Client: The site on the bacterial Death-on-curing protein poses a chemical problem: its helices offer a greasy surface bordered by arginines and aspartates, so a binder has to cover hydrocarbon while accommodating charge.

The target sequence is: MAQRVAHAGRFVMPSGDGISPVCFDGREDDVARSIVGIHDLVVRIRGFNPTLSGSQVDELSGRVMAVVVCSFCTMFGVAPTERFGDIFDQIAFFAEHLAKDHVFHDGNKRTTLLVSLAFLARSGCIVDMPDMDSPEDNEMYRWIQDTVTGERTQNDLAEDLRRNSVMRSAE

The starting minibinder is: MLSNLLNFGYFIPEVDDEELEELKKALDEYIKYKGEDSPEYKKAKKKLKKVIKKLEKYPPAKDFFRALKRAKVIDV

In silico complex, binder last:
Amino acid sequence: MAQRVAHAGRFVMPSGDGISPVCFDGREDDVARSIVGIHDLVVRIRGFNPTLSGSQVDELSGRVMAVVVCSFCTMFGVAPTERFGDIFDQIAFFAEHLAKDHVFHDGNKRTTLLVSLAFLARSGCIVDMPDMDSPEDNEMYRWIQDTVTGERTQNDLAEDLRRNSVMRSAE
Amino acid sequence: MLSNLLNFGYFIPEVDDEELEELKKALDEYIKYKGEDSPEYKKAKKKLKKVIKKLEKYPPAKDFFRALKRAKVIDV
């Protein structure tokens, strides 16, 4: 049995200096509900929808679950570390599908921006971009939008993330 | 009020359950009064800012709160 750092699922190697894809096996429901919860914050702040009921959260969690499983979970015996070259490939896949597939009626791109930044931050990765007065002026928001419209590919989004991200400093 | 349905603890794993509930309650109150020029909004914003500052001792939480600011969910 390999001795791993505390964050390892038993058979997931700890990240070294590279930024490996994450695997959320066994946590996919928790992650999907967290994304729906973040979406609820986004829409309440923007005034699009009133607070969601418990049954509405359950329905949205199911729709989000498909994206979570495809992005972050082992599928047919193939782990995310085998499917994606790095976390940037993985997050680009996730962001395109979450934003493009109209999982949410409103706030898809803002939710995708926030959740993608949150996943990257959890892995110690910070997107080095200016803070803006509006989320729509944020560089990463624009990268996501261009991917949704088809102006840029999913691989272009991954490269945008890779080129513009830095590791969290040792603070 | 959806404080019981908000489960973003996955993104801030160093925050224990008690701290997470405090944050959820502060966020719920902040969002409830946002857009109102009211004493309740000022109180909620001040409380949220205090909770966030306490939790920023955890680097992943600090980065998560910056993500919230970038998405304009919070302005504290």

Consultant: All structures and outcomes here are model predictions, with nothing measured. The binder's N-terminal loop lies along the target's Ser34, Ile38 and Leu41, its first helix meets the target's Arg44 and Ile45, and its third helix covers the target's Leu114 and Leu117. Each design is compared with the incumbent, the best so far.

Client: Does Phe8→Pro, in the binder's N-terminal loop, favour binding or disfavour it?

Consultant: The prediction disfavours it. Phe8 rests on the target's Ile38 and Leu41, while proline makes no lasting contact, and binder Tyr10 loses some of its hold too. Proline probably both removes hydrophobic cover and constrains the loop. The starting design remains the incumbent.

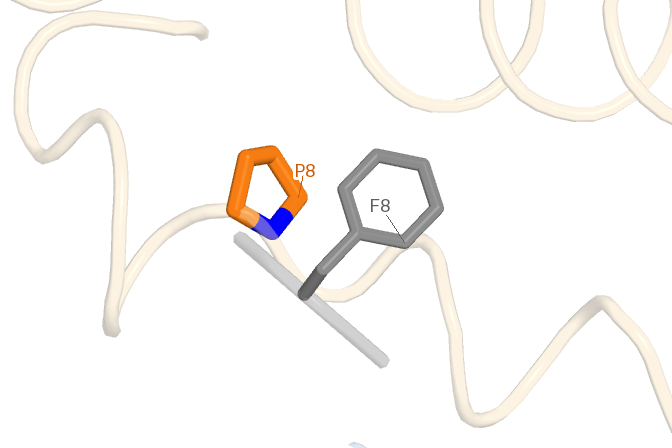
Phe8→Pro, with the old binder overlaid on the new pose: old side chain gray, new orange, and target residues blue in close-ups, though none is near enough here. Dashes in these pictures mark polar contacts in a single prediction; the description keeps to bonds found in a majority of the models.

Client: Is Ala71→Asn, in the third helix, an improvement?

Consultant: Yes, a predicted improvement, and it becomes the incumbent. Both side chains touch the target's Leu114, so the local contacts do not explain it. Elsewhere, binder Pro13, Tyr30 and Leu68 gain packing while Arg66 loses a salt bridge, suggesting that the binder settles differently.

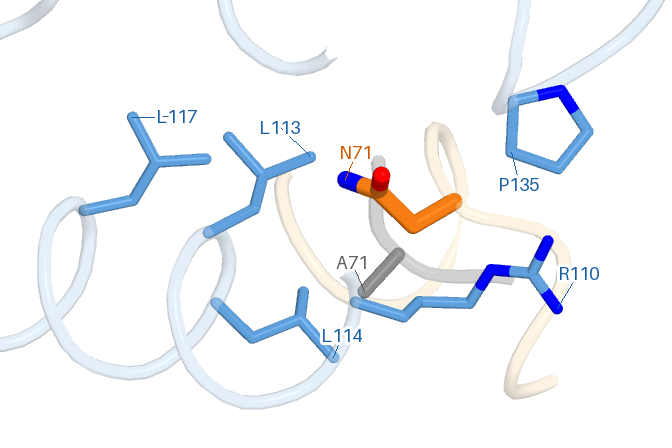
Ala71→Asn beside the target's Arg110, Leu113, Leu114 and Leu117.

Client: Does Ala67→Val, in the same helix, give the target a stronger partner?

Consultant: No, an equivalent one is predicted. Valine meets the target's Leu117 just as alanine does, while binder Pro59 and Leu68 lose contacts. The extra bulk seems merely tolerated, and the edit is set aside.

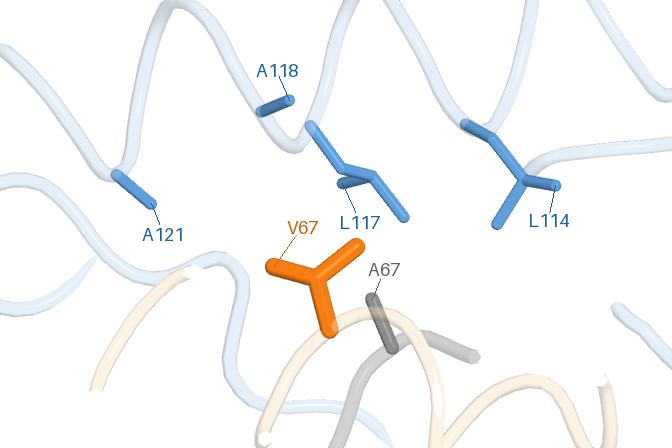
Ala67→Val near the target's Leu114, Leu117 and Ala118.

Client: Do the loop edits Phe8→Leu and Phe11→Leu together damage the interface?

Consultant: Yes, predicted binding suffers badly. Position 8 keeps the target's Ile38 but loses Gly37 and Leu41, and position 11 loses the target's Ile35. Leucine may be too small to replace these rings, though the blame cannot be divided.

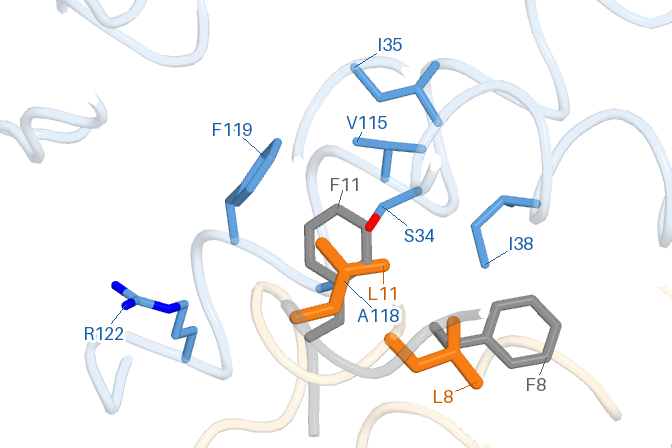
Phe8→Leu and Phe11→Leu with the target's Ile35, Ile38, Ala118 and Phe119.

Client: Does binding survive Phe8→His intact?

Consultant: No, it is predicted to weaken sharply. Histidine leaves the target's Gly37, Ile38 and Leu41 and only grazes its Asp30. A polar ring is probably a poor match for that nonpolar patch.

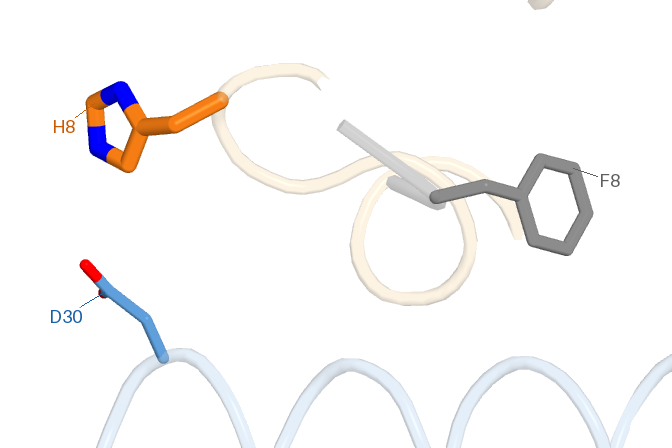
Phe8→His near the target's Asp30, with the old binder overlaid on the new pose.

Client: Does Phe8→Met favour binding or disfavour it?

Consultant: It disfavours predicted binding. Methionine retains the target's Gly37 and Ile38 but misses Leu41. Being hydrophobic is apparently not enough, and phenylalanine's broad, rigid face may matter.

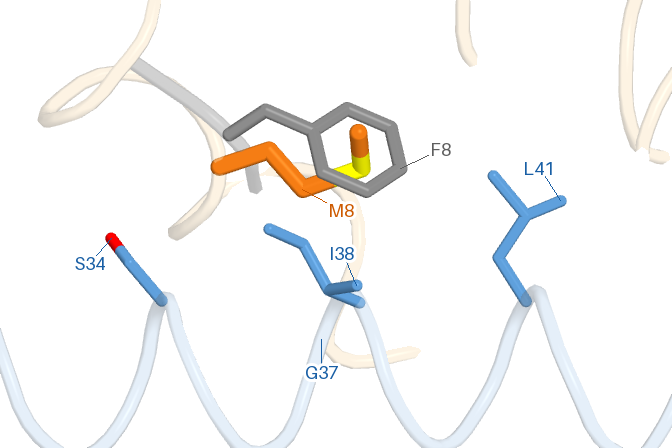
Phe8→Met with the target's Ser34, Gly37, Ile38 and Leu41.

Client: Does the Arg70→Tyr design, edited in the third helix, represent an improvement?

Consultant: No, a predicted regression. Arginine forms a salt bridge with the target's Asp131 and hydrogen bonds to the backbone of its Met129 and Pro130. Tyrosine trades these for packing on target residues including Leu113 and Leu117, plus a backbone hydrogen bond to Asn138. That seems not to repay the lost charge pairing or the packing lost elsewhere.

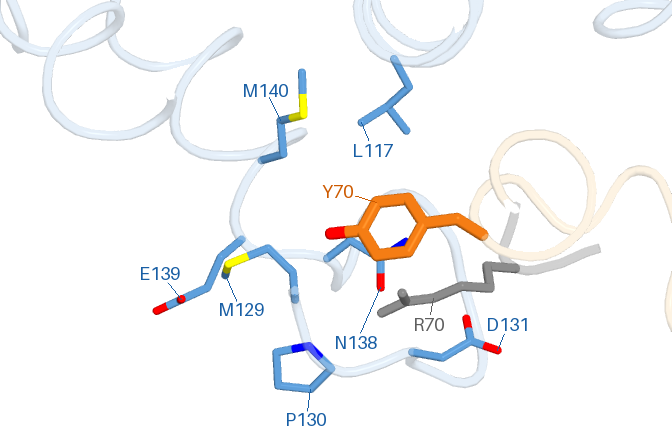
Arg70→Tyr among the target's Leu117, Met129, Asp131 and Asn138.

Client: Do Lys34→Met and Val73→Trp, both in binder loops, make a stronger partner?

Consultant: No, a much weaker one is predicted. In the incumbent, Lys34 touches the target's Ile45 and Val73 its Leu41. The edited binder cannot be placed reliably, so its contacts are unknown and neither edit can be singled out.

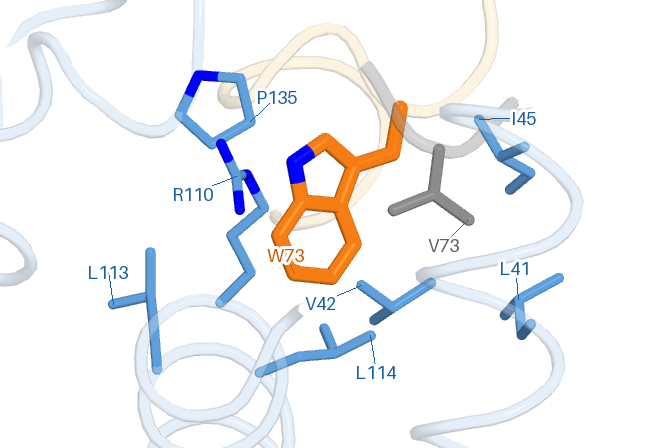
Val73→Trp with the target's Leu41, Val42, Ile45 and Leu114.

Client: Does Val73→Phe by itself damage the interface?

Consultant: Yes, modelled binding suffers greatly. The ring gives up the target's Leu41 to reach its Val42, Ile45, Leu114 and Pro135, while binder Pro13, Tyr30 and Ile31 lose contacts. A bulky residue here may lever other parts away, which would also fit the tryptophan design.

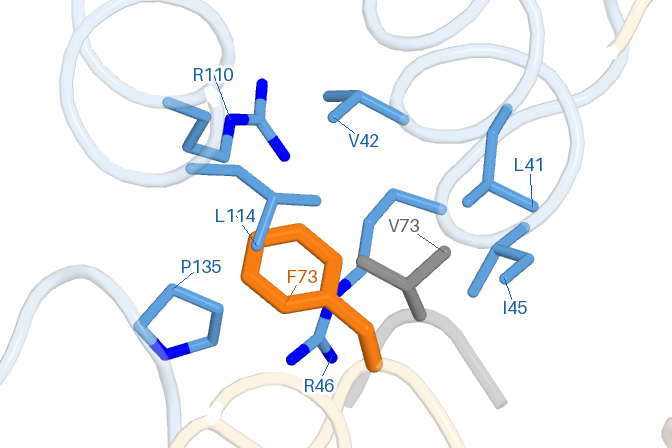
Val73→Phe among the target's Val42, Ile45, Leu114 and Pro135.

Client: Does binding come through Pro59→Val, in the third helix, intact?

Consultant: No, the prediction is far weaker. Either residue touches the target's Arg168, but binder Leu6, Tyr10 and Leu68 lose packing. Proline may help set the binder's shape, although the local contacts cannot show that.

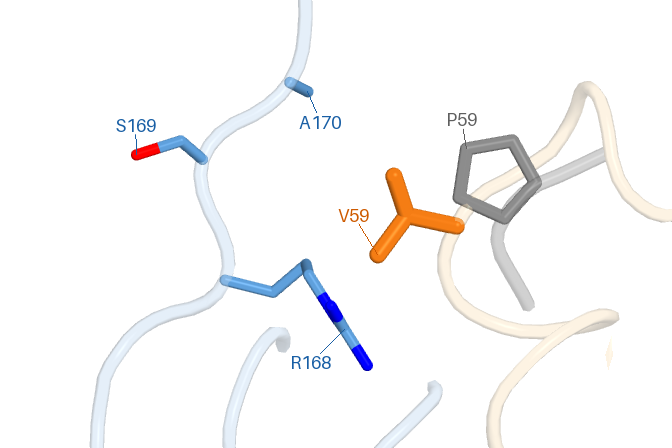
Pro59→Val beside the target's Arg168, Ser169 and Ala170.

Client: Does pairing Asp28→Glu, in the first helix, with Ala67→Val favour binding?

Consultant: It does in the prediction, and both edits enter the incumbent. Position 28 keeps its salt bridge to the target's Arg44, and position 67 stays on the target's Leu117. Binder Leu5 gains the target's Thr51 and Leu52, and Leu6 gains a backbone hydrogen bond to the target's Asp40, though some other packing goes. Since valine alone makes little difference, the gain points to glutamate, at least alongside valine. Its longer reach may let the binder shift without breaking the bridge.

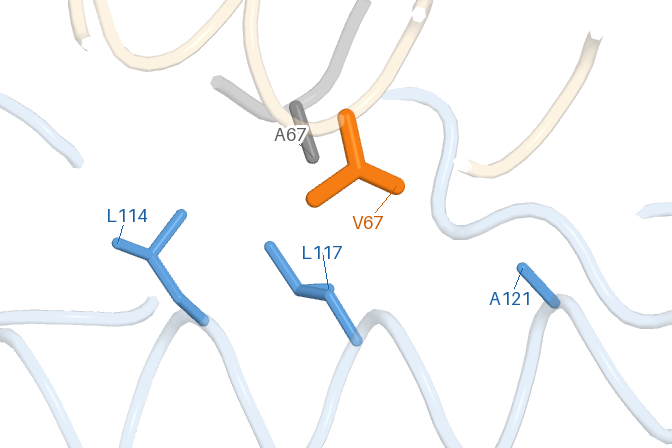
Ala67→Val near the target's Leu114, Leu117 and Ala121.

Client: Is the design with loop edits Leu6→Arg and Phe8→Tyr an improvement?

Consultant: No, a large predicted regression. Position 6 leaves the target's Asp40 and Leu41, and its backbone bonds to the target's Ser34 instead. Tyr8 touches the target's Gly37 and Leu41, but binder Leu5 loses its packing and Arg70 its salt bridge. Added polarity may unsettle the loop, with either edit possibly responsible.

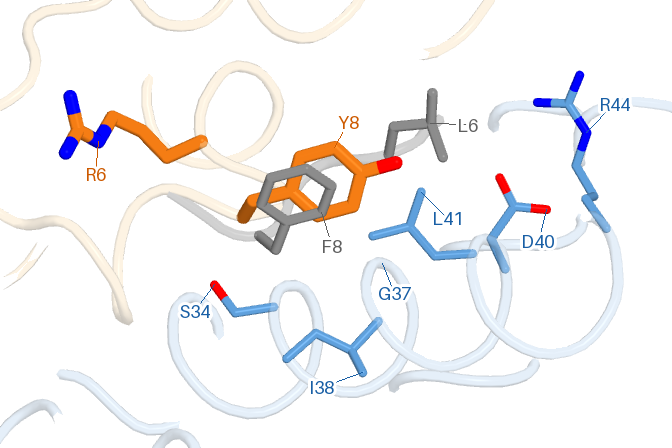
Leu6→Arg and Phe8→Tyr with the target's Ser34, Gly37, Asp40 and Leu41.

Client: Does Tyr10→Phe, further along that loop, give the target a stronger partner?

Consultant: Yes, a stronger one is predicted, and it takes over as the incumbent. The ring still meets the target's Phe24, Arg27, Val31 and Arg122, and the backbone still bonds to its Ser34 and Arg122. Packing now extends to the target's Asp30 and Phe119. Without the hydroxyl, the ring probably sits more snugly in this pocket.

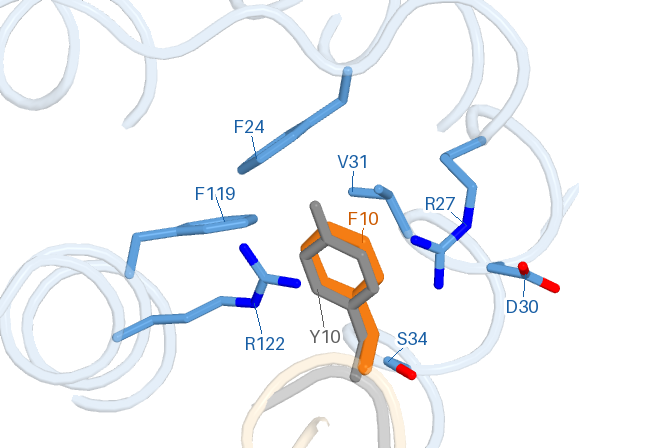
Tyr10→Phe among the target's Phe24, Val31, Phe119 and Arg122.

Client: Does Met1→Leu, at the binder's N-terminus, harm the interface?

Consultant: No, predicted binding holds about level. Neither residue stays in touch with the target, which probably explains the indifference, although binder Phe8 slips off the target's Gly37. The incumbent keeps methionine.

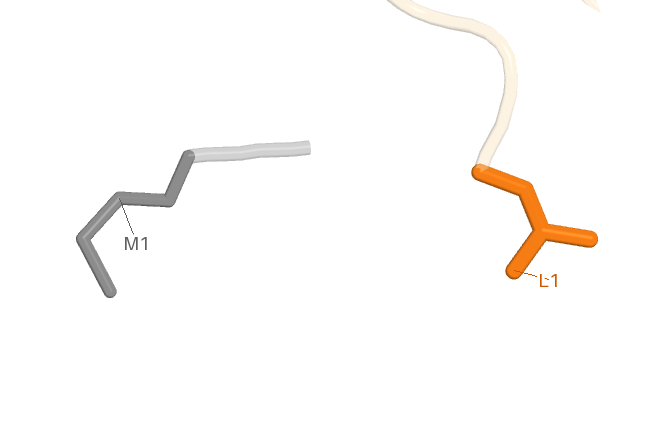
Met1→Leu, with the old binder overlaid on the new pose and no target residue near enough to draw.

Client: Does binding survive Phe10→Val together with Leu68→Gly in the third helix?

Consultant: Not intact; it is predicted to weaken. Val10 keeps the backbone hydrogen bonds but no longer packs against the target's Arg27, Phe119 or Arg122. Gly68 loses the target's Leu41, and glycine also tends to loosen helices. Either loss could account for the result.

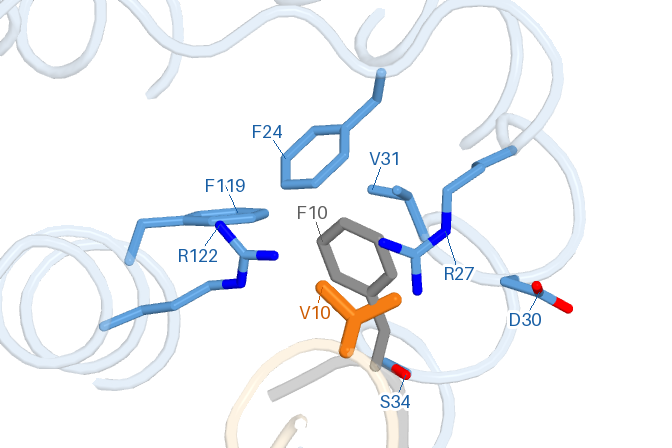
Phe10→Val with the target's Phe24, Val31, Phe119 and Arg122.

Client: Does the loop edit Phe11→Tyr favour binding or disfavour it?

Consultant: The prediction goes against it. Tyrosine gains hydrogen bonds to the target's Ser34 and keeps its Ile38, Ala118 and Phe119, but loses Ile35. Binder Leu6 and Asn7 also lose their backbone hydrogen bonds to the target's Asp40 and Ser34. Accommodating the hydroxyl seems to displace the loop.

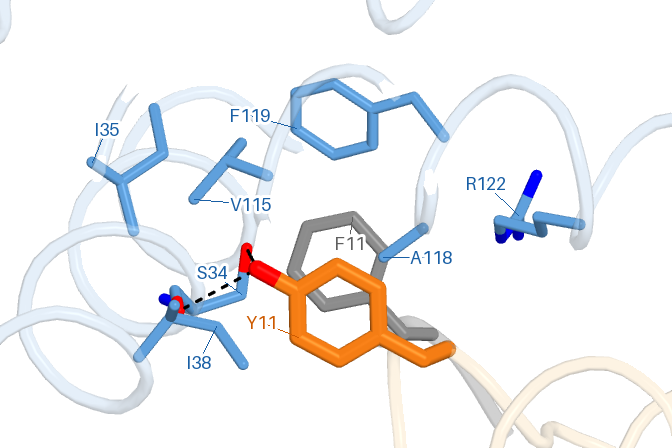
Phe11→Tyr among the target's Ser34, Ile35, Ile38 and Phe119.

Client: Is Phe10→Tyr an improvement when combined with Pro60→Ala in the third helix?

Consultant: No, a predicted step back. Tyr10 adds a hydrogen bond to the target's Arg122 but loses its Asp30, while position 60 only brushes the target's Arg168 either way. This agrees with the earlier preference for phenylalanine, though the alanine may contribute.

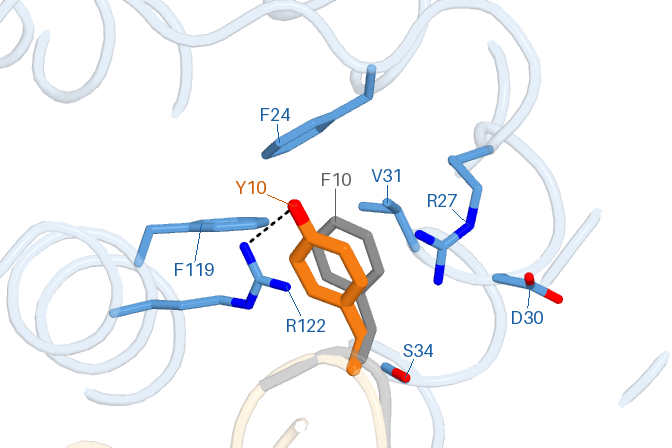
Phe10→Tyr with the target's Phe24, Asp30, Phe119 and Arg122.

Client: Does Leu6→Met make a stronger partner than the incumbent?

Consultant: No, the two are predicted to be about equal. Methionine preserves the packing on the target's Asp40 and Leu41 and the backbone bond to Asp40, while binder Leu5 loses the target's Thr51. A similarly sized hydrophobe seems to serve as well, and leucine stays.

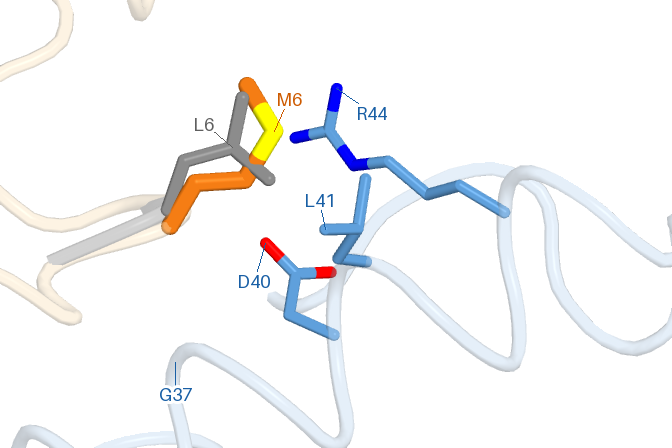
Leu6→Met beside the target's Gly37, Asp40, Leu41 and Arg44.

Client: Which design is best overall?

Consultant: The one carrying Tyr10→Phe, Asp28→Glu, Ala67→Val and Ala71→Asn. It is predicted to bind far better than the start, with a confidently modelled interface.

Its sequence is: MLSNLLNFGFFIPEVDDEELEELKKALEEYIKYKGEDSPEYKKAKKKLKKVIKKLEKYPPAKDFFRVLKRNKVIDV

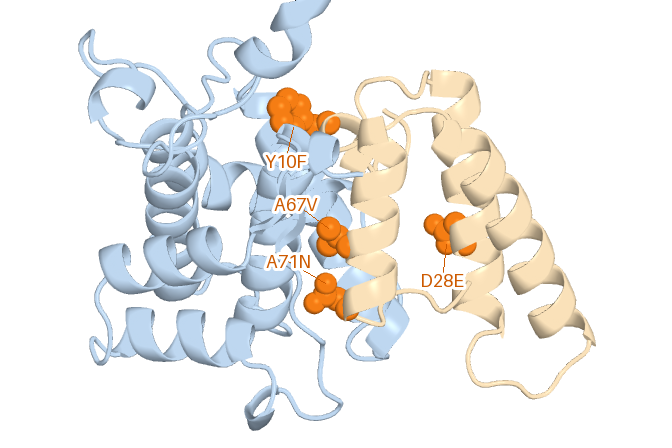
The final complex, with the target pale blue, the binder pale orange and side chains that differ from the start as orange spheres.

Client: What does this target want from a binder?

Consultant: The predictions favour a hydrophobic loop anchored by backbone hydrogen bonds to the target's Ser34, Asp40 and Arg122. Binder Phe10 fills the pocket at the target's Phe24, Val31 and Phe119, and Phe11 covers the target's Ile35, Ile38 and Ala118. Phenylalanine is also preferred at binder position 8, despite its sparse final contacts, while position 6 accepts leucine or methionine.

At the charged rim, they favour binder Glu28 opposite the target's Arg44, and Arg70 by the target's acidic loop, where it finally pairs with Asp128. Binder Asp63 pairs with the target's Arg168, though no edit tests it. Over the target's Leu41, Leu114 and Leu117, modest side chains suit the binder: alanine or valine at 67, asparagine at 71 and valine at 73.

They argue against hydroxyls on binder rings 10 and 11, replacing Phe8 or Pro59, losing the charge at 70, and a large aromatic at 73. An added contact is a poor guide to predicted binding when it comes at the expense of those already in place.